Student: The target is a secreted protein from Nonomuraea, possibly a single domain of it: MQTTWRRIQAGAAAVGAAAAITFGVPAEAQAAVGWLHFSGHDSVLDPPKGCHRMWAPEMTVVNNTDATVSFYGDVECFTNATAIIHSGKQGPVRKLTQSYLVWR

The starting nanobody, numbered sequentially, is: QVQLQESGGGLVQTGGSLRLSCKASGRTSSINIMAWSRQAPGKQREFVASIWTDDGITYYSGSVKGRFTVSRDNAKETVYLQMNDLKPEDSAVYYCAAAILVETDDTARETDYWGRGTQVTVSS

In silico complex, binder last:
Amino acid sequence: MQTTWRRIQAGAAAVGAAAAITFGVPAEAQAAVGWLHFSGHDSVLDPPKGCHRMWAPEMTVVNNTDATVSFYGDVECFTNATAIIHSGKQGPVRKLTQSYLVWR
Amino acid sequence: QVQLQESGGGLVQTGGSLRLSCKASGRTSSINIMAWSRQAPGKQREFVASIWTDDGITYYSGSVKGRFTVSRDNAKETVYLQMNDLKPEDSAVYYCAAAILVETDDTARETDYWGRGTQVTVSS
Repeated sequence: MQTTWRRIQAGAAAVGAAAAITFGVPAEAQAAVGWLHFSGHDSVLDPPKGCHRMWAPEMTVVNNTDATVSFYGDVECFTNATAIIHSGKQGPVRKLTQSYLVWR
Repeated sequence: QVQLQESGGGLVQTGGSLRLSCKASGRTSSINIMAWSRQAPGKQREFVASIWTDDGITYYSGSVKGRFTVSRDNAKETVYLQMNDLKPEDSAVYYCAAAILVETDDTARETDYWGRGTQVTVSS
């Protein structure tokens, strides 16, 4: 559905935006290192720690980052993770994803 | 095992303010995220605000952003929700929640804990 989930050049406080550039660019210490791949969606390099919004009915995720990523049916990355993909692992996310959490 | 206890709920008029508190006890040093959710009668529980315990990064639902502030004290066992400019639609039972994120060599797990809730009622 929405495939244009981009790291944002437009700036501040992007709504659940992964890779959004916020006001006052943070030190890299708050980002995972490596590639996070989603079947059918754009990949994310060095995803920032924290909650990211997306819309994905079903997908395969390849986590080539140094951080665990968990997936949620709500938009706020809290409670009842539908999948947890550990660093260096891959696997299916078989339920609708509306957000994902990068653990460090 | 983490126990969460909310306080500070009550009756307030539209435009008023309240401050909710949530005290965590038990294995509190393992908590990675503390959060507030709410549930009004006949509605599903909804996320309100959260704070990461290590760096203090916060998130807010769109309905409360700019009016509510989540914070933690220096002892890191208590999280607060300052609610300003309250509206009748903010009336709900407010729940405190905590998440523990655990990794091993092979696996990762999230464990969630919930408080019993505190009632907030905003009158017209």

Tutor: All structures and binding outcomes here are computed predictions, not measurements.

Student: What does V102I/D112F do? In the binder's CDR3, V102 grazes target W103 and D112 rests against target T79.

Tutor: This mutant is a better predicted binder, and both mutations are kept. I102 remains peripheral, while F112 contacts target F78 as well as T79. A ring probably suits that aromatic neighbor better than a charge, though neither mutation is tested alone.

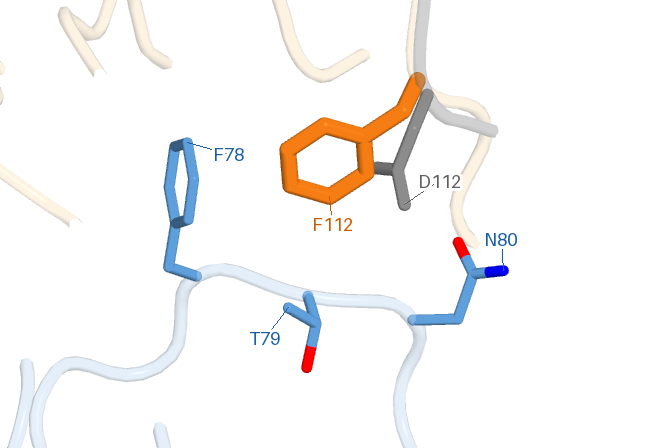
D112F beside target F78, T79 and N80, with the old side chain gray, the new one orange and target residues blue. Throughout, dashed lines are the polar contacts of just the one model drawn; the text counts only contacts that most of the models share.

Student: And D55E/E103D? D55 in CDR2 forms a salt bridge with target K49. E103 in CDR3 hydrogen-bonds to target T68 and touches H86 and W103.

Tutor: It is a poorer predicted binder than the best design so far. D103 hydrogen-bonds to target T68 and H86, but the longer E55 only lies against K49 and Q30. Losing the salt bridge may be the cost.

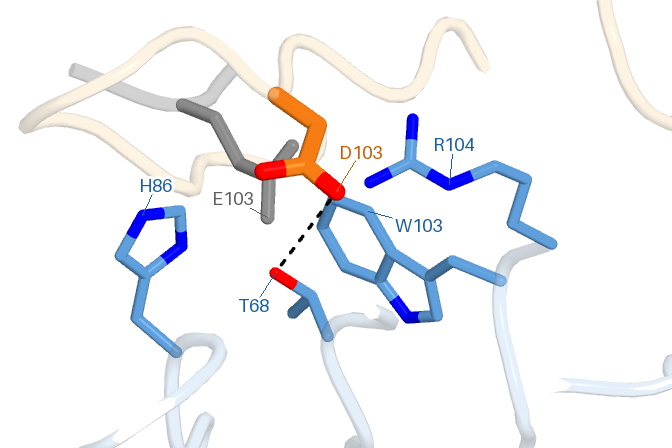
E103D with target T68, H86 and W103.

Student: What about A35Q/E103P/A108Y? A35 in CDR1 touches target F78, E103 bonds to target T68, and A108 in CDR3 sits against target T68 and W103.

Tutor: The result is a far poorer predicted binder, with no reliable docking. Larger residues may not fit the alanine sites, and proline cannot make glutamate's hydrogen bond.

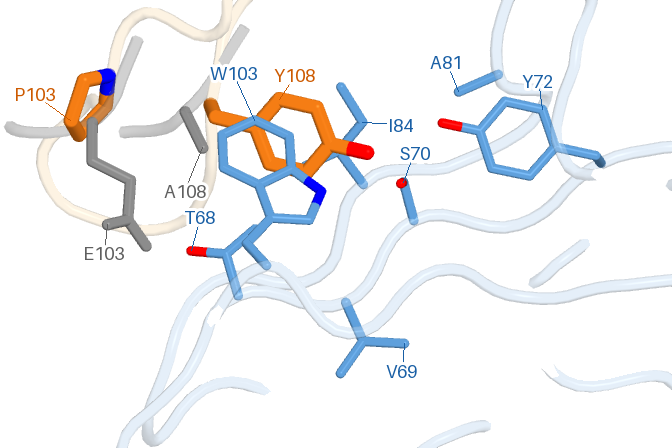
A108Y/E103P laid onto the earlier pose, near target T68, Y72, I84 and W103.

Student: How does W52F/I57L/E110Q fare? In CDR2, W52 touches target K49, L101 and W103, while I57 has no consistent partner. In CDR3, E110 hydrogen-bonds to target Y72.

Tutor: It is a far better predicted binder and becomes the best design so far. F52 keeps the same partners, L57 reaches target K49, and Q110 retains the Y72 bond while meeting I84 and W103. Added nonpolar contact and one less charge near those rings may both help.

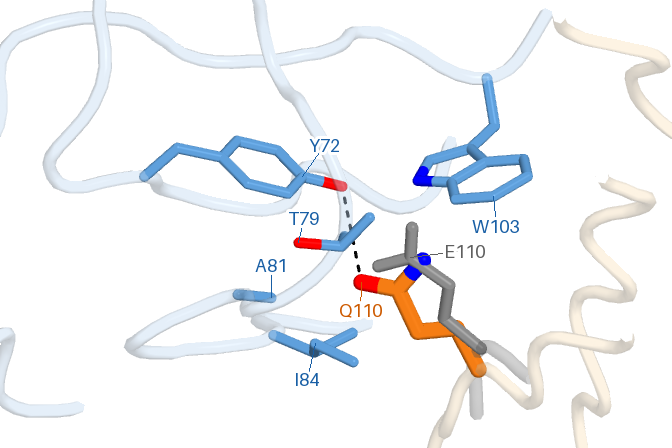
E110Q among target Y72, I84 and W103.

Student: Consider T107G/Q110E/F112R. T107 brushes target H86, Q110 meets target Y72, I84 and W103, and F112 now rests on target T79.

Tutor: That is a comparable predicted binder, so nothing is adopted. R112 hydrogen-bonds to the backbone of target C77 and F78, but E110 loses I84, and binder D106 loses its salt bridge with target K89. Gains and losses may cancel.

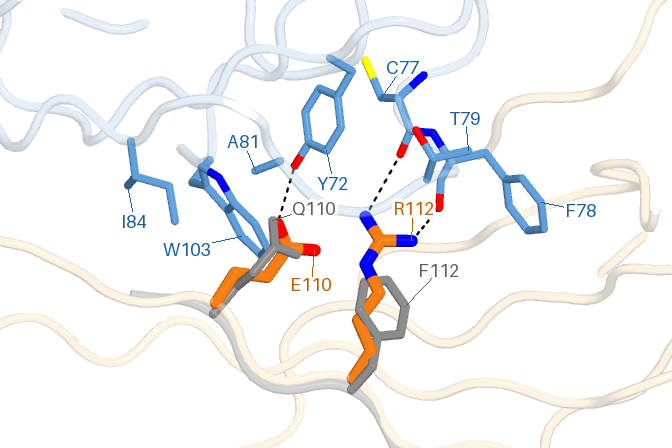
Q110E/F112R near target Y72, C77, F78 and W103.

Student: What happens with I33W/D54Y? I33 in CDR1 leans on target W103, and D54 in CDR2 pairs with target K49.

Tutor: We get a far poorer predicted binder that the model cannot place with confidence. Tyrosine removes a charge complementary to the lysine, and either bulky ring could crowd the interface.

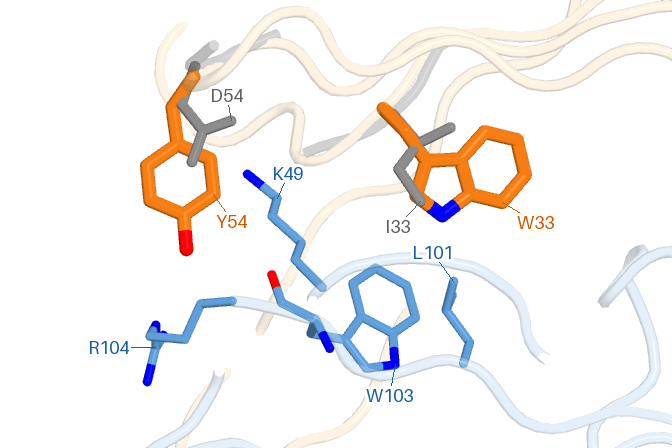
I33W/D54Y laid onto the earlier pose, near target K49, L101 and W103.

Student: And Q110M/F112Q? Q110 bonds to target Y72 and touches I84 and W103, while F112 lies against target T79.

Tutor: This one is a better predicted binder, and both mutations carry forward. M110 gives up Y72 and I84 but stays on target W103. Q112 touches target F78 and hydrogen-bonds to its backbone, while binder I33, A35 and A97 regain that ring. A snugger seat for F78 may explain the gain.

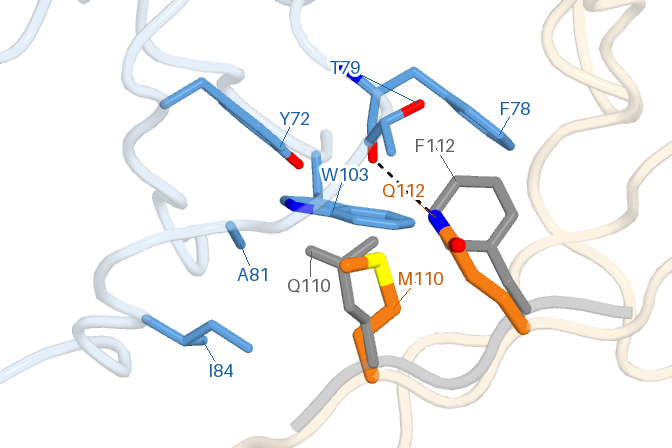
Q110M/F112Q around target Y72, F78, T79 and W103.

Student: What of F52D/L101I? F52 contacts target K49, L101 and W103, and the binder's own L101, in CDR3, contacts target T68 and W103.

Tutor: The mutant is a far poorer predicted binder, lacking a trustworthy pose. Aspartate might seem suited to the lysine, but it probably leaves the hydrophobic surface uncovered. Isoleucine's different branching could also contribute.

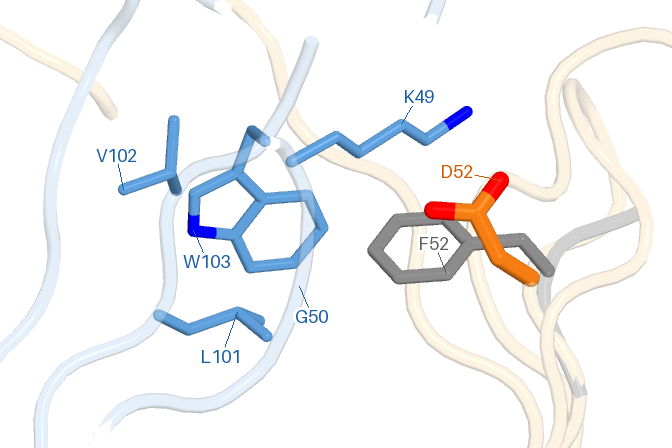
F52D laid onto the earlier pose, near target K49, L101 and W103.

Student: Take L101Y/D106E. Binder L101 sits against target T68 and W103, and D106 in CDR3 pairs with target K89.

Tutor: It comes out a far poorer predicted binder. E106 keeps the salt bridge, but Y101 loses target T68, and binder N32 and I33 leave target W103. The larger ring may displace its neighbors.

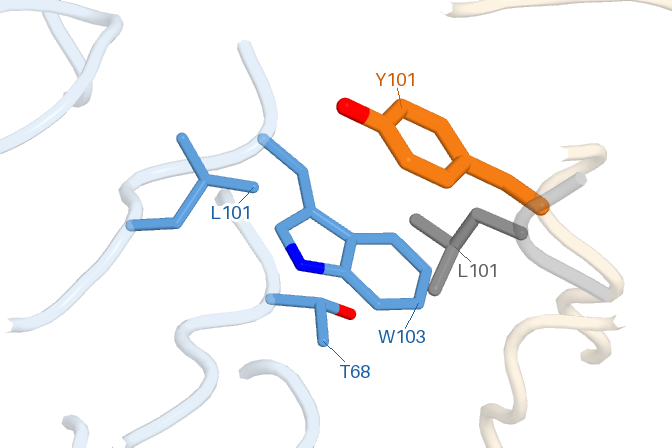
L101Y beside target T68, L101 and W103.

Student: How about F52W/A99I/M110E? F52 covers target K49, L101 and W103, A99 in CDR3 touches target F78, and M110 touches target W103.

Tutor: That makes a poorer predicted binder. W52 keeps the same partners, but I99 has no stable contact, and E110 trades target W103 for a bond to Y72. Binder I33 also leaves target F78 and W103, suggesting looser packing around both rings.

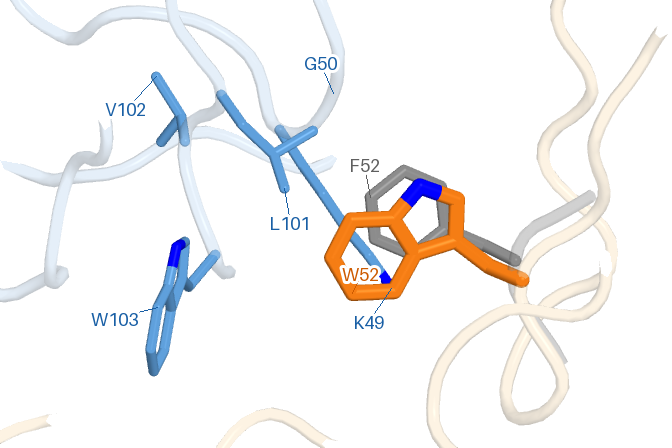
F52W against target K49, L101 and W103.

Student: What does L57S/Y59K change? L57 lies along target K49. Y59, also in CDR2, touches target C51 and E76 and hydrogen-bonds to the V75 backbone.

Tutor: It is a far poorer predicted binder. K59 gains a salt bridge with target E76 but loses the backbone bond, S57 loses its hold, and binder I33, A35 and A97 leave target F78. The charge pair apparently cannot offset those losses.

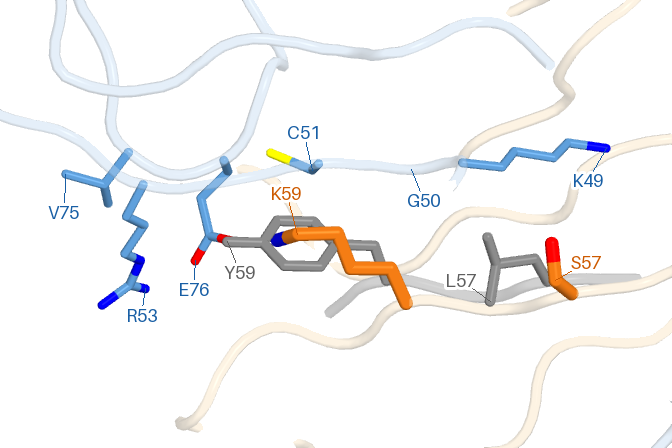
Y59K/L57S near target K49, C51, V75 and E76.

Student: And F52S/D106S? F52 spans target K49, L101 and W103, while D106 pairs with target K89.

Tutor: This is a far poorer predicted binder, with no dependable placement. Serine offers neither a broad hydrophobic face nor a negative charge, and either loss could matter.

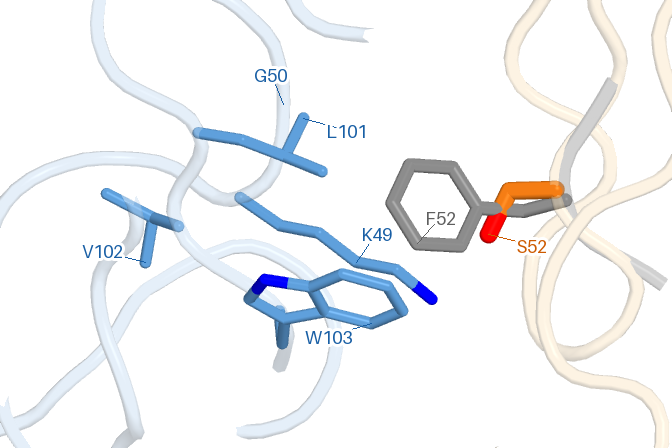
F52S laid onto the earlier pose, near target K49, L101 and W103.

Student: What about I100V/M110Q/Q112R? I100 in CDR3 has no regular partner, M110 touches target W103, and Q112 both touches and bonds to target F78.

Tutor: A poorer predicted binder results. V100 makes no lasting contact either, Q110 bonds to target Y72, and R112 bonds to the backbone of target F78 and T79. However, binder I33, A35 and A97 lose F78, which may outweigh the added hydrogen bonds.

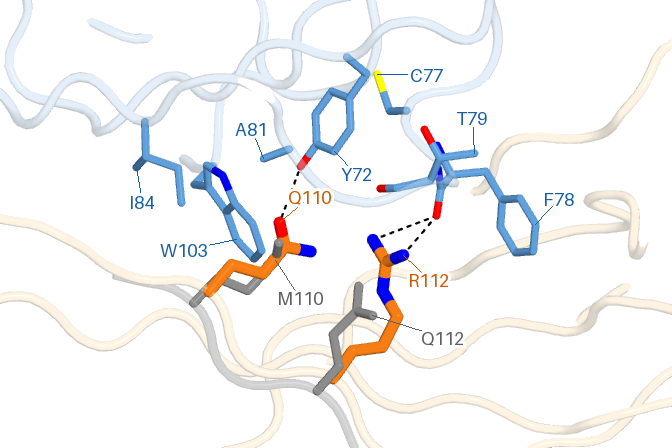
M110Q/Q112R around target Y72, F78, T79 and W103.

Student: How does I33L/D106G do? I33 touches target F78 and W103, and D106 forms its salt bridge with target K89.

Tutor: It too is a poorer predicted binder. L33 keeps both rings, but G106 only skims target H86 and K89. Binder T104 loses its backbone bond to H86, and A99 leaves target F78. Glycine may loosen the loop as well as removing the charge.

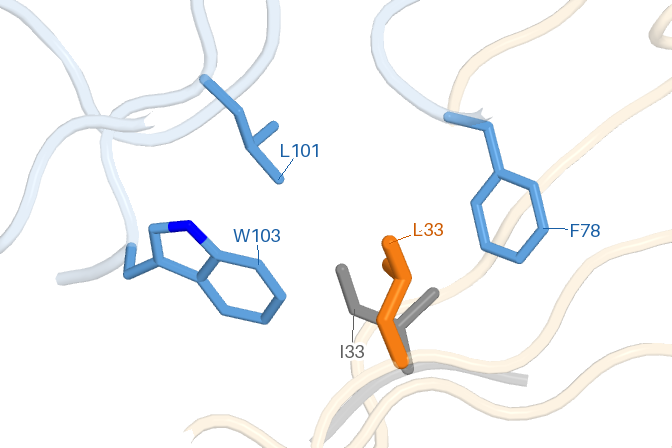
I33L with target F78, L101 and W103.

Student: And D54S/L57I? Both residues meet target K49, D54 through a salt bridge and L57 through packing.

Tutor: The pair gives a far poorer predicted binder. I57 still touches the lysine, and S54 hydrogen-bonds to it. A neutral hydroxyl is probably a weak substitute for the carboxylate, although leucine's shape may also count.

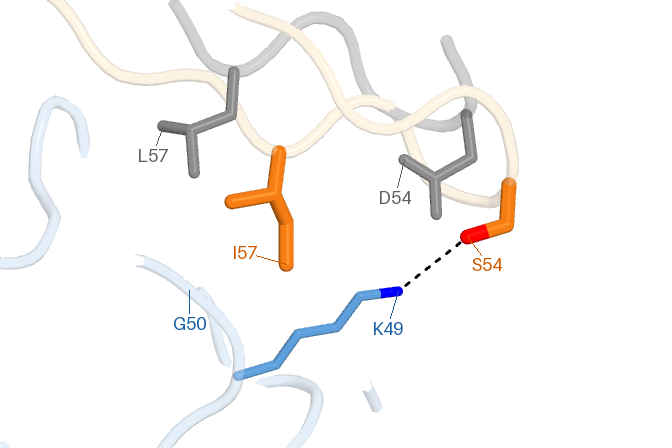
L57I/D54S beside target K49 and G50.

Student: What happens with L101I/T104S/R109K? Binder L101 touches target T68 and W103, T104 makes a backbone hydrogen bond to target H86, and R109 grazes target I84.

Tutor: Conservative as it looks, it is a far poorer predicted binder. The same contacts persist, so they do not explain the drop.

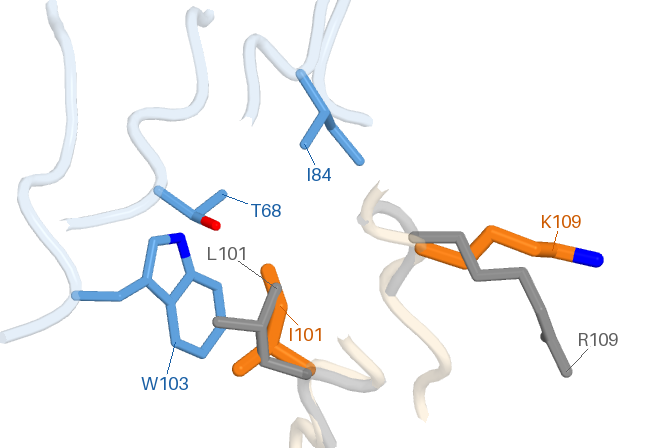
L101I/R109K near target T68, I84 and W103.

Student: What about M110Q/Q112R with I100 left alone? M110 rests on target W103 and Q112 on target F78.

Tutor: Again we have a poorer predicted binder, so the earlier decline did not require I100V. The bonds to target Y72, F78 and T79 form as before, but binder I33 and A35 leave F78, and Y59 loses target V75. The interface seems to shift unfavorably.

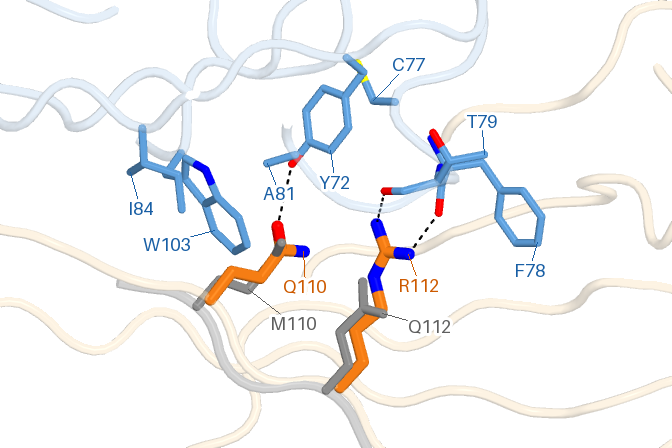
M110Q/Q112R with target Y72, F78, T79 and W103.

Student: And T107G/Q112R? T107 lightly touches target H86, while Q112 contacts target F78 and its backbone.

Tutor: This is a far poorer predicted binder. R112 hydrogen-bonds to target F78, T79 and N80, yet binder I33, Y59 and D106 lose target F78, V75 and K89, respectively. Those losses may dominate. Arginine at 112 accompanied no decline when it replaced phenylalanine, so its effect may depend on context.

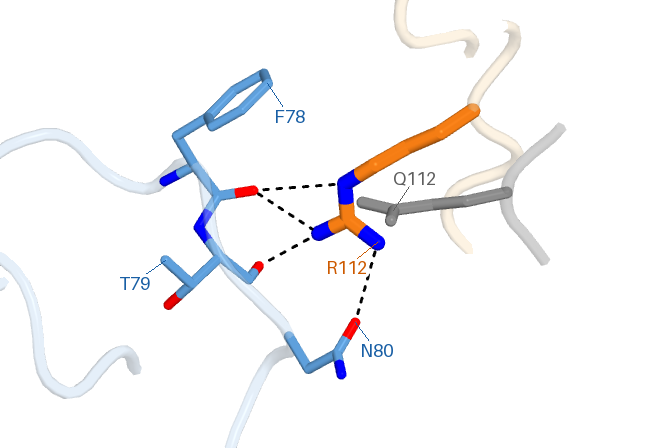
Q112R beside target F78, T79 and N80.

Student: Which design is best overall?

Tutor: The one reached with Q110M/F112Q, a far better predicted binder than the start, with a confidently modelled interface. It carries W52F/I57L/V102I/E110M/D112Q: QVQLQESGGGLVQTGGSLRLSCKASGRTSSINIMAWSRQAPGKQREFVASIFTDDGLTYYSGSVKGRFTVSRDNAKETVYLQMNDLKPEDSAVYYCAAAILIETDDTARMTQYWGRGTQVTVSS

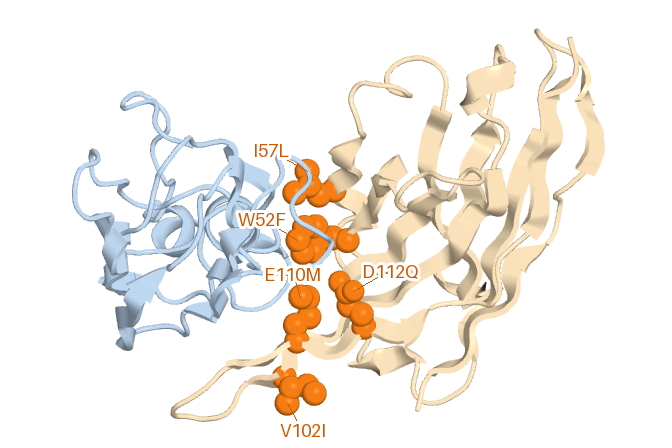
The final complex, with the target pale blue, the binder pale orange and side chains that differ from the start as orange spheres.

Student: So what does this target want from a binder?

Tutor: The predictions favor close packing around its exposed rings. Target F78 is cradled by binder I33, small alanines at 35, 97 and 99, framework F47 and W114, and Q112, which also bonds to its backbone. Target W103 suits an aromatic at binder 52, leucine at 101 and methionine at 110.

Around these, the predictions favor binder D54, D55 and L57 at target K49, and D106 opposite target K89. Binder Y59, E103 and T104 supply hydrogen bonds to target V75, T68 and H86, respectively.

They disfavor enlarging the alanines, putting small polar residues at 52, replacing leucine at 101, removing the aspartates' charges, or gaining hydrogen bonds at the expense of packing on F78. Since mutations always came in groups, each single-position preference remains an inference.